Scientist: The target is a DUF2188 domain-containing protein from Hyphomicrobiales: MPTAAAPTTRPHFKIGRDREGHWIAVETHGRGGGYFRSRDDALHYARAEAGAGAVSFSNRPLALRLS

The starting binder is a nanobody: EVQLVESGGGVVQPGGSLRLSCAASGFTFSNYSMYWYRQAAGIERELIASIGSGGSTKYVDSVKGRFTISRDNSENTMYLQMNSLRAEDTGLYYCAKDPRPDPPGMLLGFDGPFVWGQGTLVTVSS

Backbone model:
């Protein structure tokens, strides 16, 4: 769609596991995230935080920096 | 309306102990994850410990085994027990709260913007 200005950057959350097996939801631009007990909890959080943005799953290990 | 007030900081010798408190008001304390951060002069704020609404805890490696985070929901207060203090622990210690209640199943979160206290100074020197 060759339309007018590109939209503003929307949140994009990835869901996956870290190397220790914890479920992670992390926003790709560093806007937030967390560790979760289950995949479904991570997905629910990510959908709520993304709003109109995207949520996707990663088969590769993810990492969450907490600083 | 929301307030976080840290206390318990002071001057202590290496190897000593301190217990910090964070008194919370203006929100339903028991529904929120809470955090301790610290900031040494000339560096950025560093997360050191977190405690979820369900009591799950996490620590950065540099404080594991020495610091213990806890909370008393009946007193709306979070604590940080700091043992075996080192010069590197010197800094301004802040408590922080997530702007929203903990989502289901969260063990440890990181979202901004946090609500911050004013900080309490810990100085570890001989």
């Amino acid at each position: 769609m060759p339309t007018a200005a590109a939209p503003t950057t929307r949140p994009h959350f990835k869901i996956g596991r870290d190397r220790e097996g914890h479920w992670i939801a992390v926003e790709t631009h560093g806007r937030g995230g967390g560790y979760f007990r289950s995949r479904d909890d991570a997905l629910h959080y990510a959908r709520a935080e993304a709003g109109a943005g995207a949520v996707s799953f990663s088969n590769r290990p993810l990492a969450l920096r907490l600083s | 309306e929301v307030q976080l007030v840290e206390s318990g900081g002071g001057v202590v010798q290496p190897g000593g102990s301190l217990r910090l408190s964070c008194a919370a008001s203006g929100f339903t304390f028991s529904n929120y994850s809470m955090y301790w951060y610290r900031q040494a002069a000339g560096i950025e704020r560093e997360l050191i410990a977190s405690i979820g609404s369900g009591g799950s805890t996490k620590y950065v490696d540099s404080v594991k085994g020495r610091f213990t985070i806890s909370r008393d929901n009946s007193e709306n207060t979070m604590y940080l027990q700091m043992n075996s203090l080192r010069a590197e622990d010197t800094g301004l210690y802040y408590c922080a709260k997530d702007p929203r209640p903990d989502p289901p199943g969260m063990l440890l979160g990181f979202d901004g913007p946090f609500v911050w206290g004013q900080g309490t100074l810990v100085t570890v020197s001989s």

Where do they meet?

Colleague: Numbering each chain sequentially, without an antibody scheme, the binder's CDR3 loop runs along a target strand, making backbone hydrogen bonds to target G33, Y35 and the nearby loop residue R37. It also reaches the target's helical Y45 and E49, while binder framework residue L47 rests against target L66. All structures and binding changes here come from a computational model judging predicted interfaces, not from measurement.

Scientist: The first round changes the binder's P to Y at position 104 and G to K at position 112. Does that reduce affinity?

Colleague: Yes, predicted affinity falls. In CDR3, P104 only grazes target F36 and D41, and G112 has no stable contact. The variant cannot be placed reliably. Replacing proline and glycine may alter the loop's shape, but neither edit can be blamed alone.

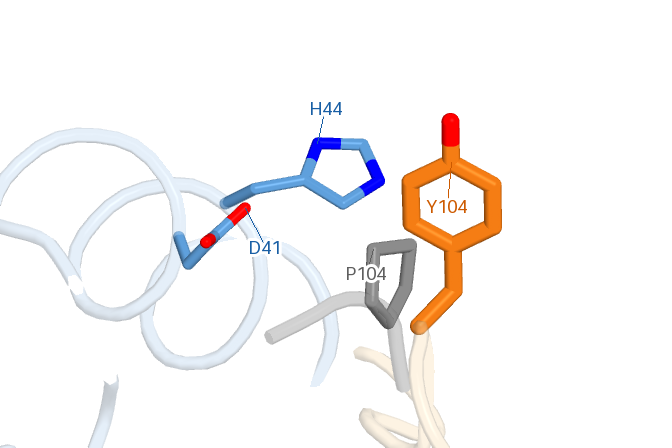
P to Y at position 104, overlaid on the earlier pose near target D41 and H44, with the old side chain gray, the new orange and target residues blue. Throughout, dashed lines are the polar contacts of just the one model drawn; the discussion ignores those that don't recur across predictions.

Scientist: Does L to Y at position 108 leave binding intact?

Colleague: No, it impairs predicted binding. L108 in CDR3 lies against target Y35 and shares a backbone hydrogen bond with it. With tyrosine, the model finds no dependable arrangement, so the larger ring may fit poorly here.

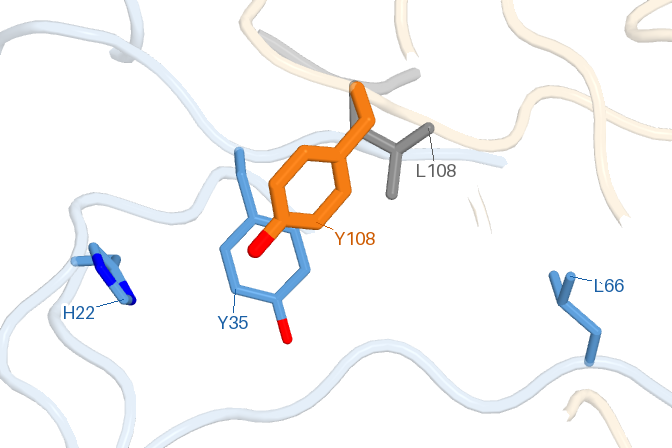
L to Y at position 108, with target H22, Y35 and L66.

Scientist: Do G to E at position 54 and F to D at position 114 strengthen or weaken the complex?

Colleague: They strengthen it in the model, and the pair becomes the baseline. Neither original residue has a steady target contact. Now E54 in CDR2 forms a salt bridge with target R37, while D114 in CDR3 still has no partner. The charge pairing is a plausible explanation, though neither edit is tested alone.

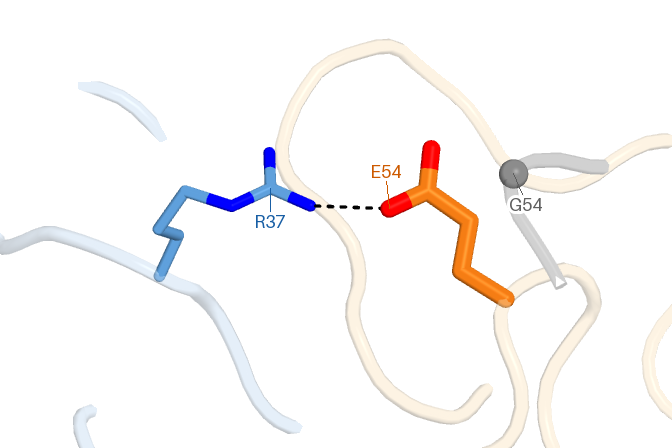
G to E at position 54, with target R37.

Scientist: Is K to Q at position 58 affinity-enhancing, affinity-reducing or neutral?

Colleague: Affinity-reducing, by prediction. In the baseline, K58 in CDR2 forms salt bridges with target D18 and E20 and leans on target Y35 and L66. Glutamine keeps the packing but loses both bridges, suggesting that positive charge matters beside this acidic patch.

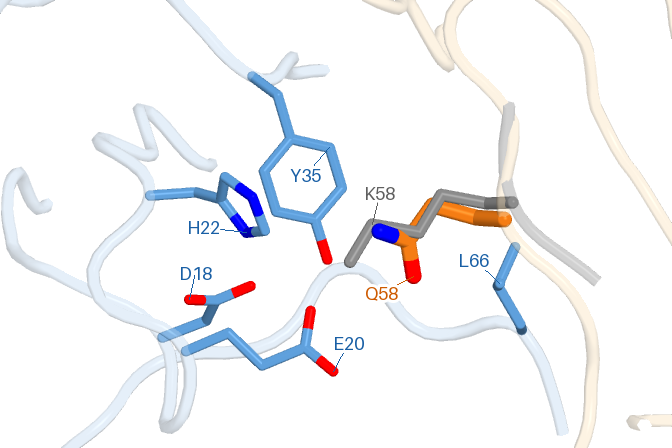
K to Q at position 58, with target D18, E20, H22, Y35 and L66.

Scientist: Does L to E at position 108 lower affinity?

Colleague: Yes, predicted affinity drops sharply. Leucine supplies packing and a backbone bond at target Y35, whereas the glutamate variant has no trustworthy placement. Putting a charge where a hydrophobic side chain meets an aromatic ring is probably costly.

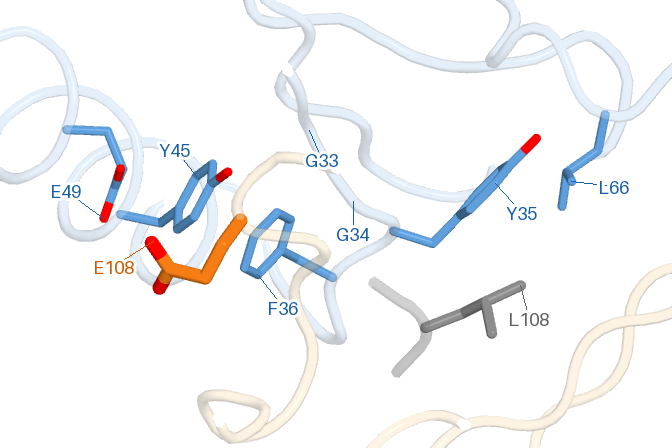
L to E at position 108, overlaid on the earlier pose near target Y35, F36, Y45 and E49.

Scientist: Is binding preserved with G to M at position 105?

Colleague: No, modelled binding is badly impaired. G105 in CDR3 bonds backbone to backbone with target R37, and with methionine the binder's position becomes uncertain. Glycine may allow a close approach or a backbone bend that methionine cannot.

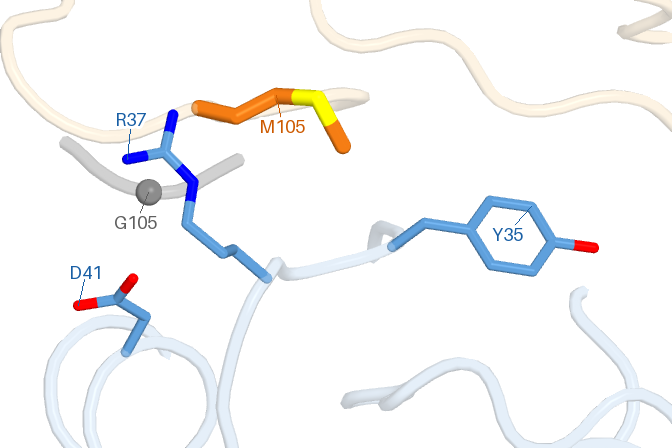
G to M at position 105, with target Y35, R37 and D41.

Scientist: Does S to F at position 56 make the complex stronger or weaker?

Colleague: Much stronger, the model predicts, so it joins the baseline. Serine at this CDR2 position has no lasting contact, but phenylalanine settles against target H22 and Y35. Covering those rings with an aromatic side chain appears to outweigh the loss of packing between binder K58 and target L66.

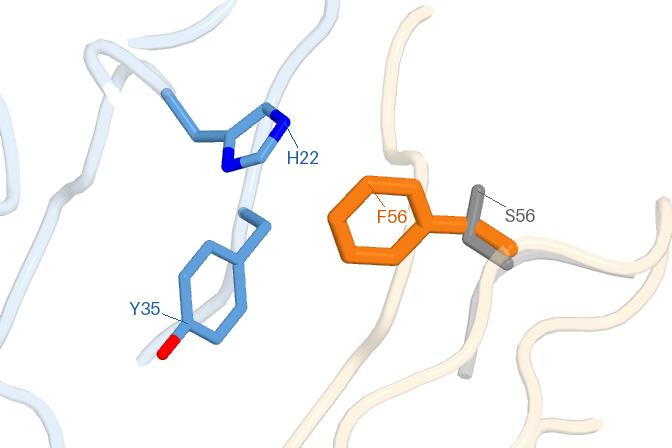
S to F at position 56, with target H22 and Y35.

Scientist: How would you classify S to T at position 50?

Colleague: As affinity-enhancing in the prediction, and it is carried forward. This CDR2 residue merely goes from brushing target S67 to brushing target L64, which explains little. Elsewhere, binder Y35 gains packing with target L66, binder K58 a hydrogen bond to target H22, and binder F110 packing with target G33. The extra methyl group may help position its neighbours.

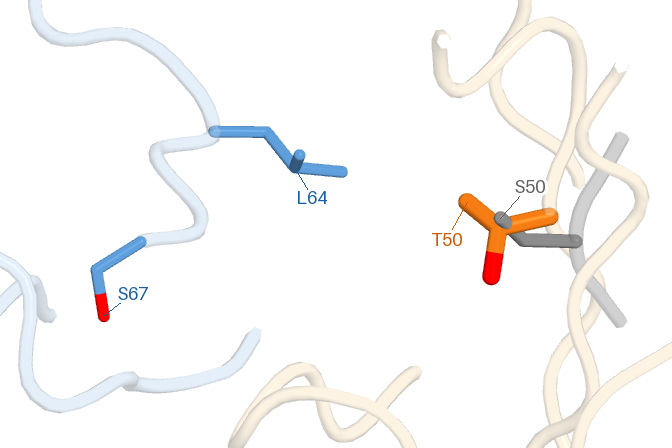
S to T at position 50, with target L64 and S67.

Scientist: Does D to G at position 111 cost affinity?

Colleague: Yes, computed affinity falls. In this baseline, D111 in CDR3 only skims target R31, G32, G33, Y45 and L66, and glycine skims just G32 and G33. Binder F110 trades packing on target G33 for target R65, and binder Y35 loses target L66. A more flexible loop might account for those shifts.

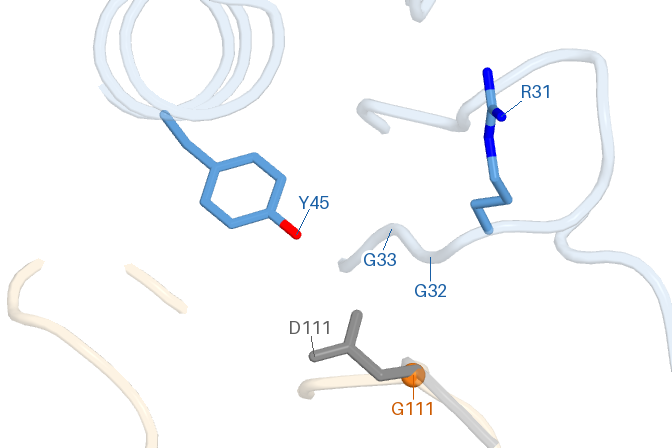
D to G at position 111, with target R31, G32, G33 and Y45.

Scientist: This round tries L to Y at position 108 on the current baseline. Does binding stay intact?

Colleague: No, predicted binding suffers greatly. Tyrosine retains leucine's backbone bond and packing with target Y35, and binder P103 gains contact with target Y45. But binder F56 loses target H22 and Y35, and binder Y35 loses target L66. The bulkier ring seems to keep its own contacts at the expense of others.

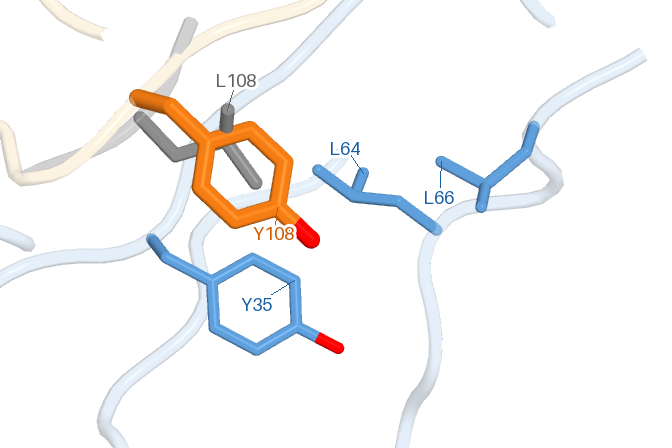
L to Y at position 108, with target Y35, L64 and L66.

Scientist: Take R to Y at position 100 with G to D at position 109. Do they strengthen or weaken the complex?

Colleague: They greatly weaken the modelled complex. In the baseline's CDR3, R100 forms a salt bridge with target E49, and G109 lightly touches target G33 and G34. The variant has no reliable pose. Losing the charge pair, crowding the strand with aspartate, or both could be responsible.

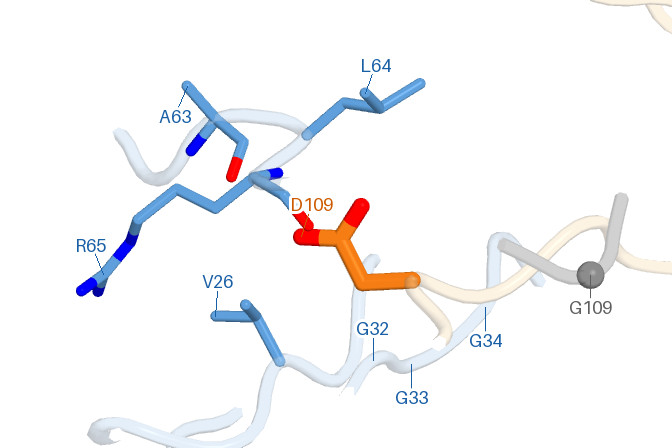
G to D at position 109, overlaid on the earlier pose near target V26, G33, G34 and L64.

Scientist: Does D to R at position 111 count as enhancing, reducing or neutral?

Colleague: About neutral for predicted affinity, so the baseline keeps aspartate. In place of its glancing contacts, arginine packs against target G33 and hydrogen-bonds to target Y45. Binder P103 also gains Y45, while binder F110 loses its packing on G33. The gains and losses may cancel.

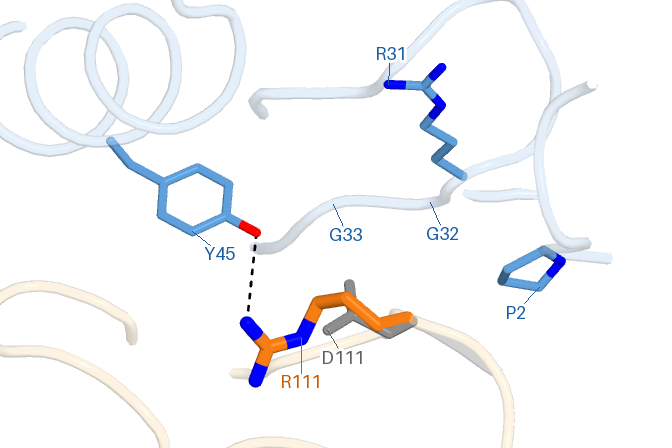
D to R at position 111, with target R31, G32, G33 and Y45.

Scientist: Does P to Y at position 103 reduce affinity?

Colleague: No, predicted affinity stays about level, and the baseline is unchanged. By now P103 in CDR3 has no steady contact. Tyrosine reaches target H44 and Y45, but binder L47 loses target L66, so a new local contact need not improve the whole interface.

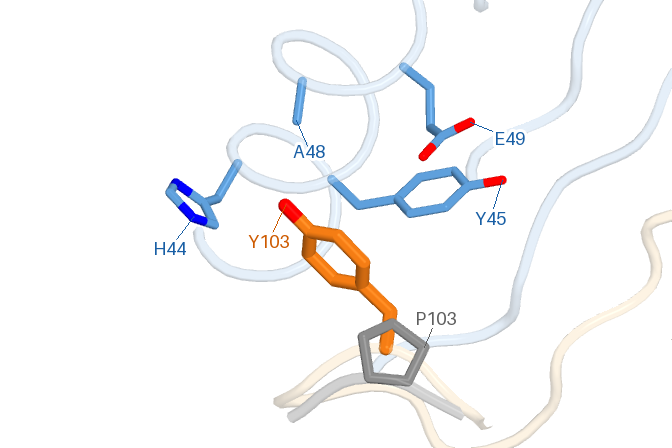
P to Y at position 103, with target H44, Y45, A48 and E49.

Scientist: Does D to F at position 111 leave binding unharmed?

Colleague: No, it impairs computed binding. Phenylalanine presses against target G32, G33 and Y45, which aspartate only brushes, and binder P103 gains Y45. Yet binder Y35 loses packing with target L66, as does binder F110 with target G33. Glycine here brings the same losses, so this position may matter mainly through its effect on other residues.

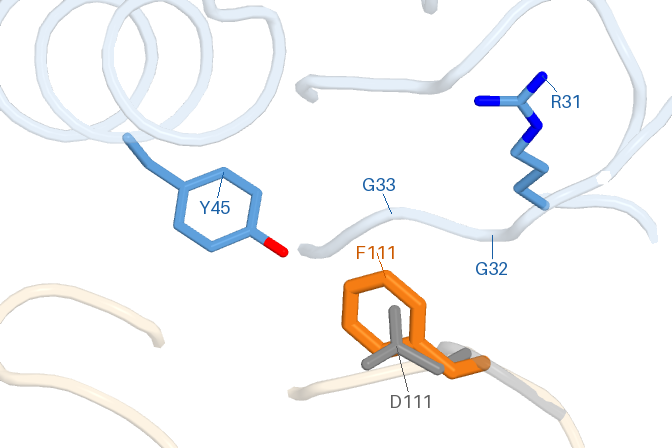
D to F at position 111, with target R31, G32, G33 and Y45.

Scientist: Is the complex stronger or weaker with F to A at position 110?

Colleague: Weaker, in the prediction. F110 in CDR3 nestles among target I24, V26, G32 through Y35, L64 and L66. Alanine keeps the backbone bond to target G33 but packs only against L64, and binder Y35 loses target L66. A methyl group is probably too small to cover this largely hydrophobic surface.

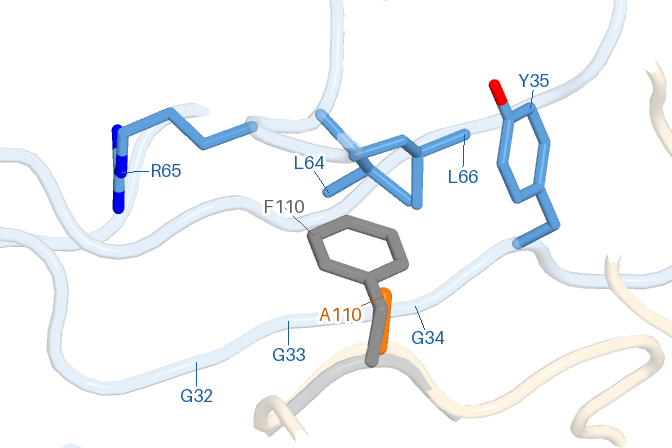
F to A at position 110, with target G32 through Y35 and L64 through L66.

Scientist: How do you classify L to I at position 107 together with G to D at position 112?

Colleague: As strongly affinity-reducing, by prediction. Isoleucine keeps this CDR3 position's backbone bond to target Y35 and its packing on target Y35, F36 and R37. Aspartate loses glycine's faint touch on target L66.

Elsewhere, binder Y35 and F110 lose packing with target L66 and G33 respectively, and binder K58 loses its hydrogen bond to target H22. Binder V60, P103 and F110 gain target L66, Y45 and R65 respectively. These shifts don't clearly explain so large a drop, and the edits cannot be separated.

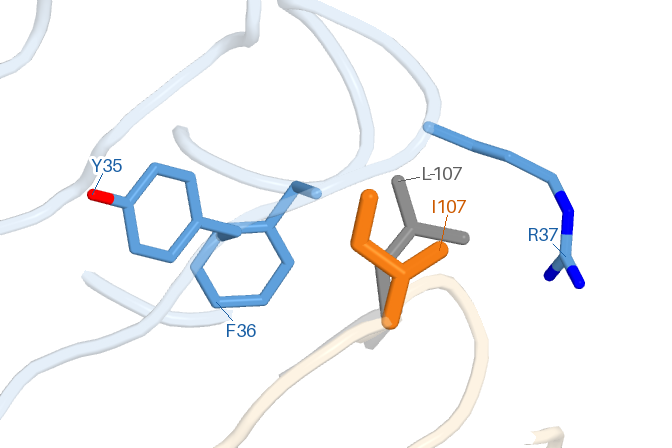
L to I at position 107, with target Y35, F36 and R37.

Scientist: Does M to G at position 106 lower affinity?

Colleague: Yes, it is expected to. M106 in CDR3 lies against target F36 and Y45, whereas glycine only grazes target Y35, F36 and R37. Binder P103 picks up F36 and Y45, but apparently cannot replace methionine's long, flexible hydrophobic side chain.

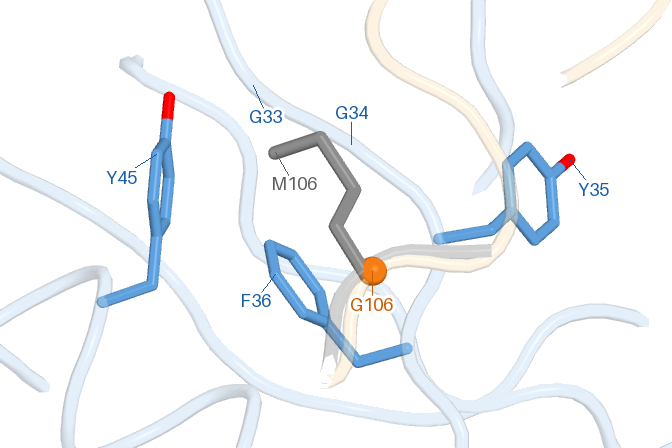
M to G at position 106, with target Y35, F36 and Y45.

Scientist: Which design is best overall?

Colleague: The one with G to E at position 54, F to D at position 114, S to F at position 56 and S to T at position 50. Its interface is confidently modelled, and it is predicted to bind far better than the start.

Its sequence is: EVQLVESGGGVVQPGGSLRLSCAASGFTFSNYSMYWYRQAAGIERELIATIGSEGFTKYVDSVKGRFTISRDNSENTMYLQMNSLRAEDTGLYYCAKDPRPDPPGMLLGFDGPDVWGQGTLVTVSS

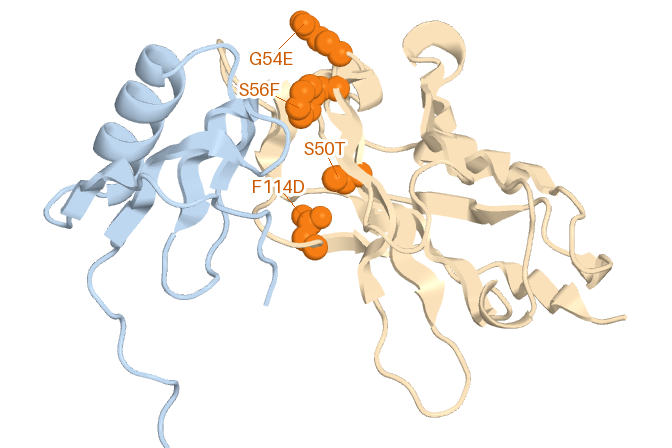
The whole final complex, with the target pale blue, the binder pale orange and side chains that differ from the start as orange spheres.

Scientist: What does this target want from a binder?

Colleague: The predictions favor a CDR3 whose backbone pairs with target G33, Y35 and R37, with glycine at binder position 105 and hydrophobic side chains following it. Binder M106 covers target F36 and Y45, L107 and L108 meet target Y35, and a large ring at 110 spreads over the patch around target I24, V26, L64 and L66.

In CDR2, they favor an aromatic at 56 against target H22 and Y35, a positive charge at 58 beside target D18 and E20, and threonine at 50. Binder E54 and R100 complement target R37 and E49, though their support comes only from paired edits.

They argue against tyrosine or glutamate at 108, methionine at 105, removing the charge at 58, trimming 106 or 110, and glycine or phenylalanine at 111. Added contacts at 103 or 111 bring no predicted gain, so judge each new contact alongside what the rest of the interface loses.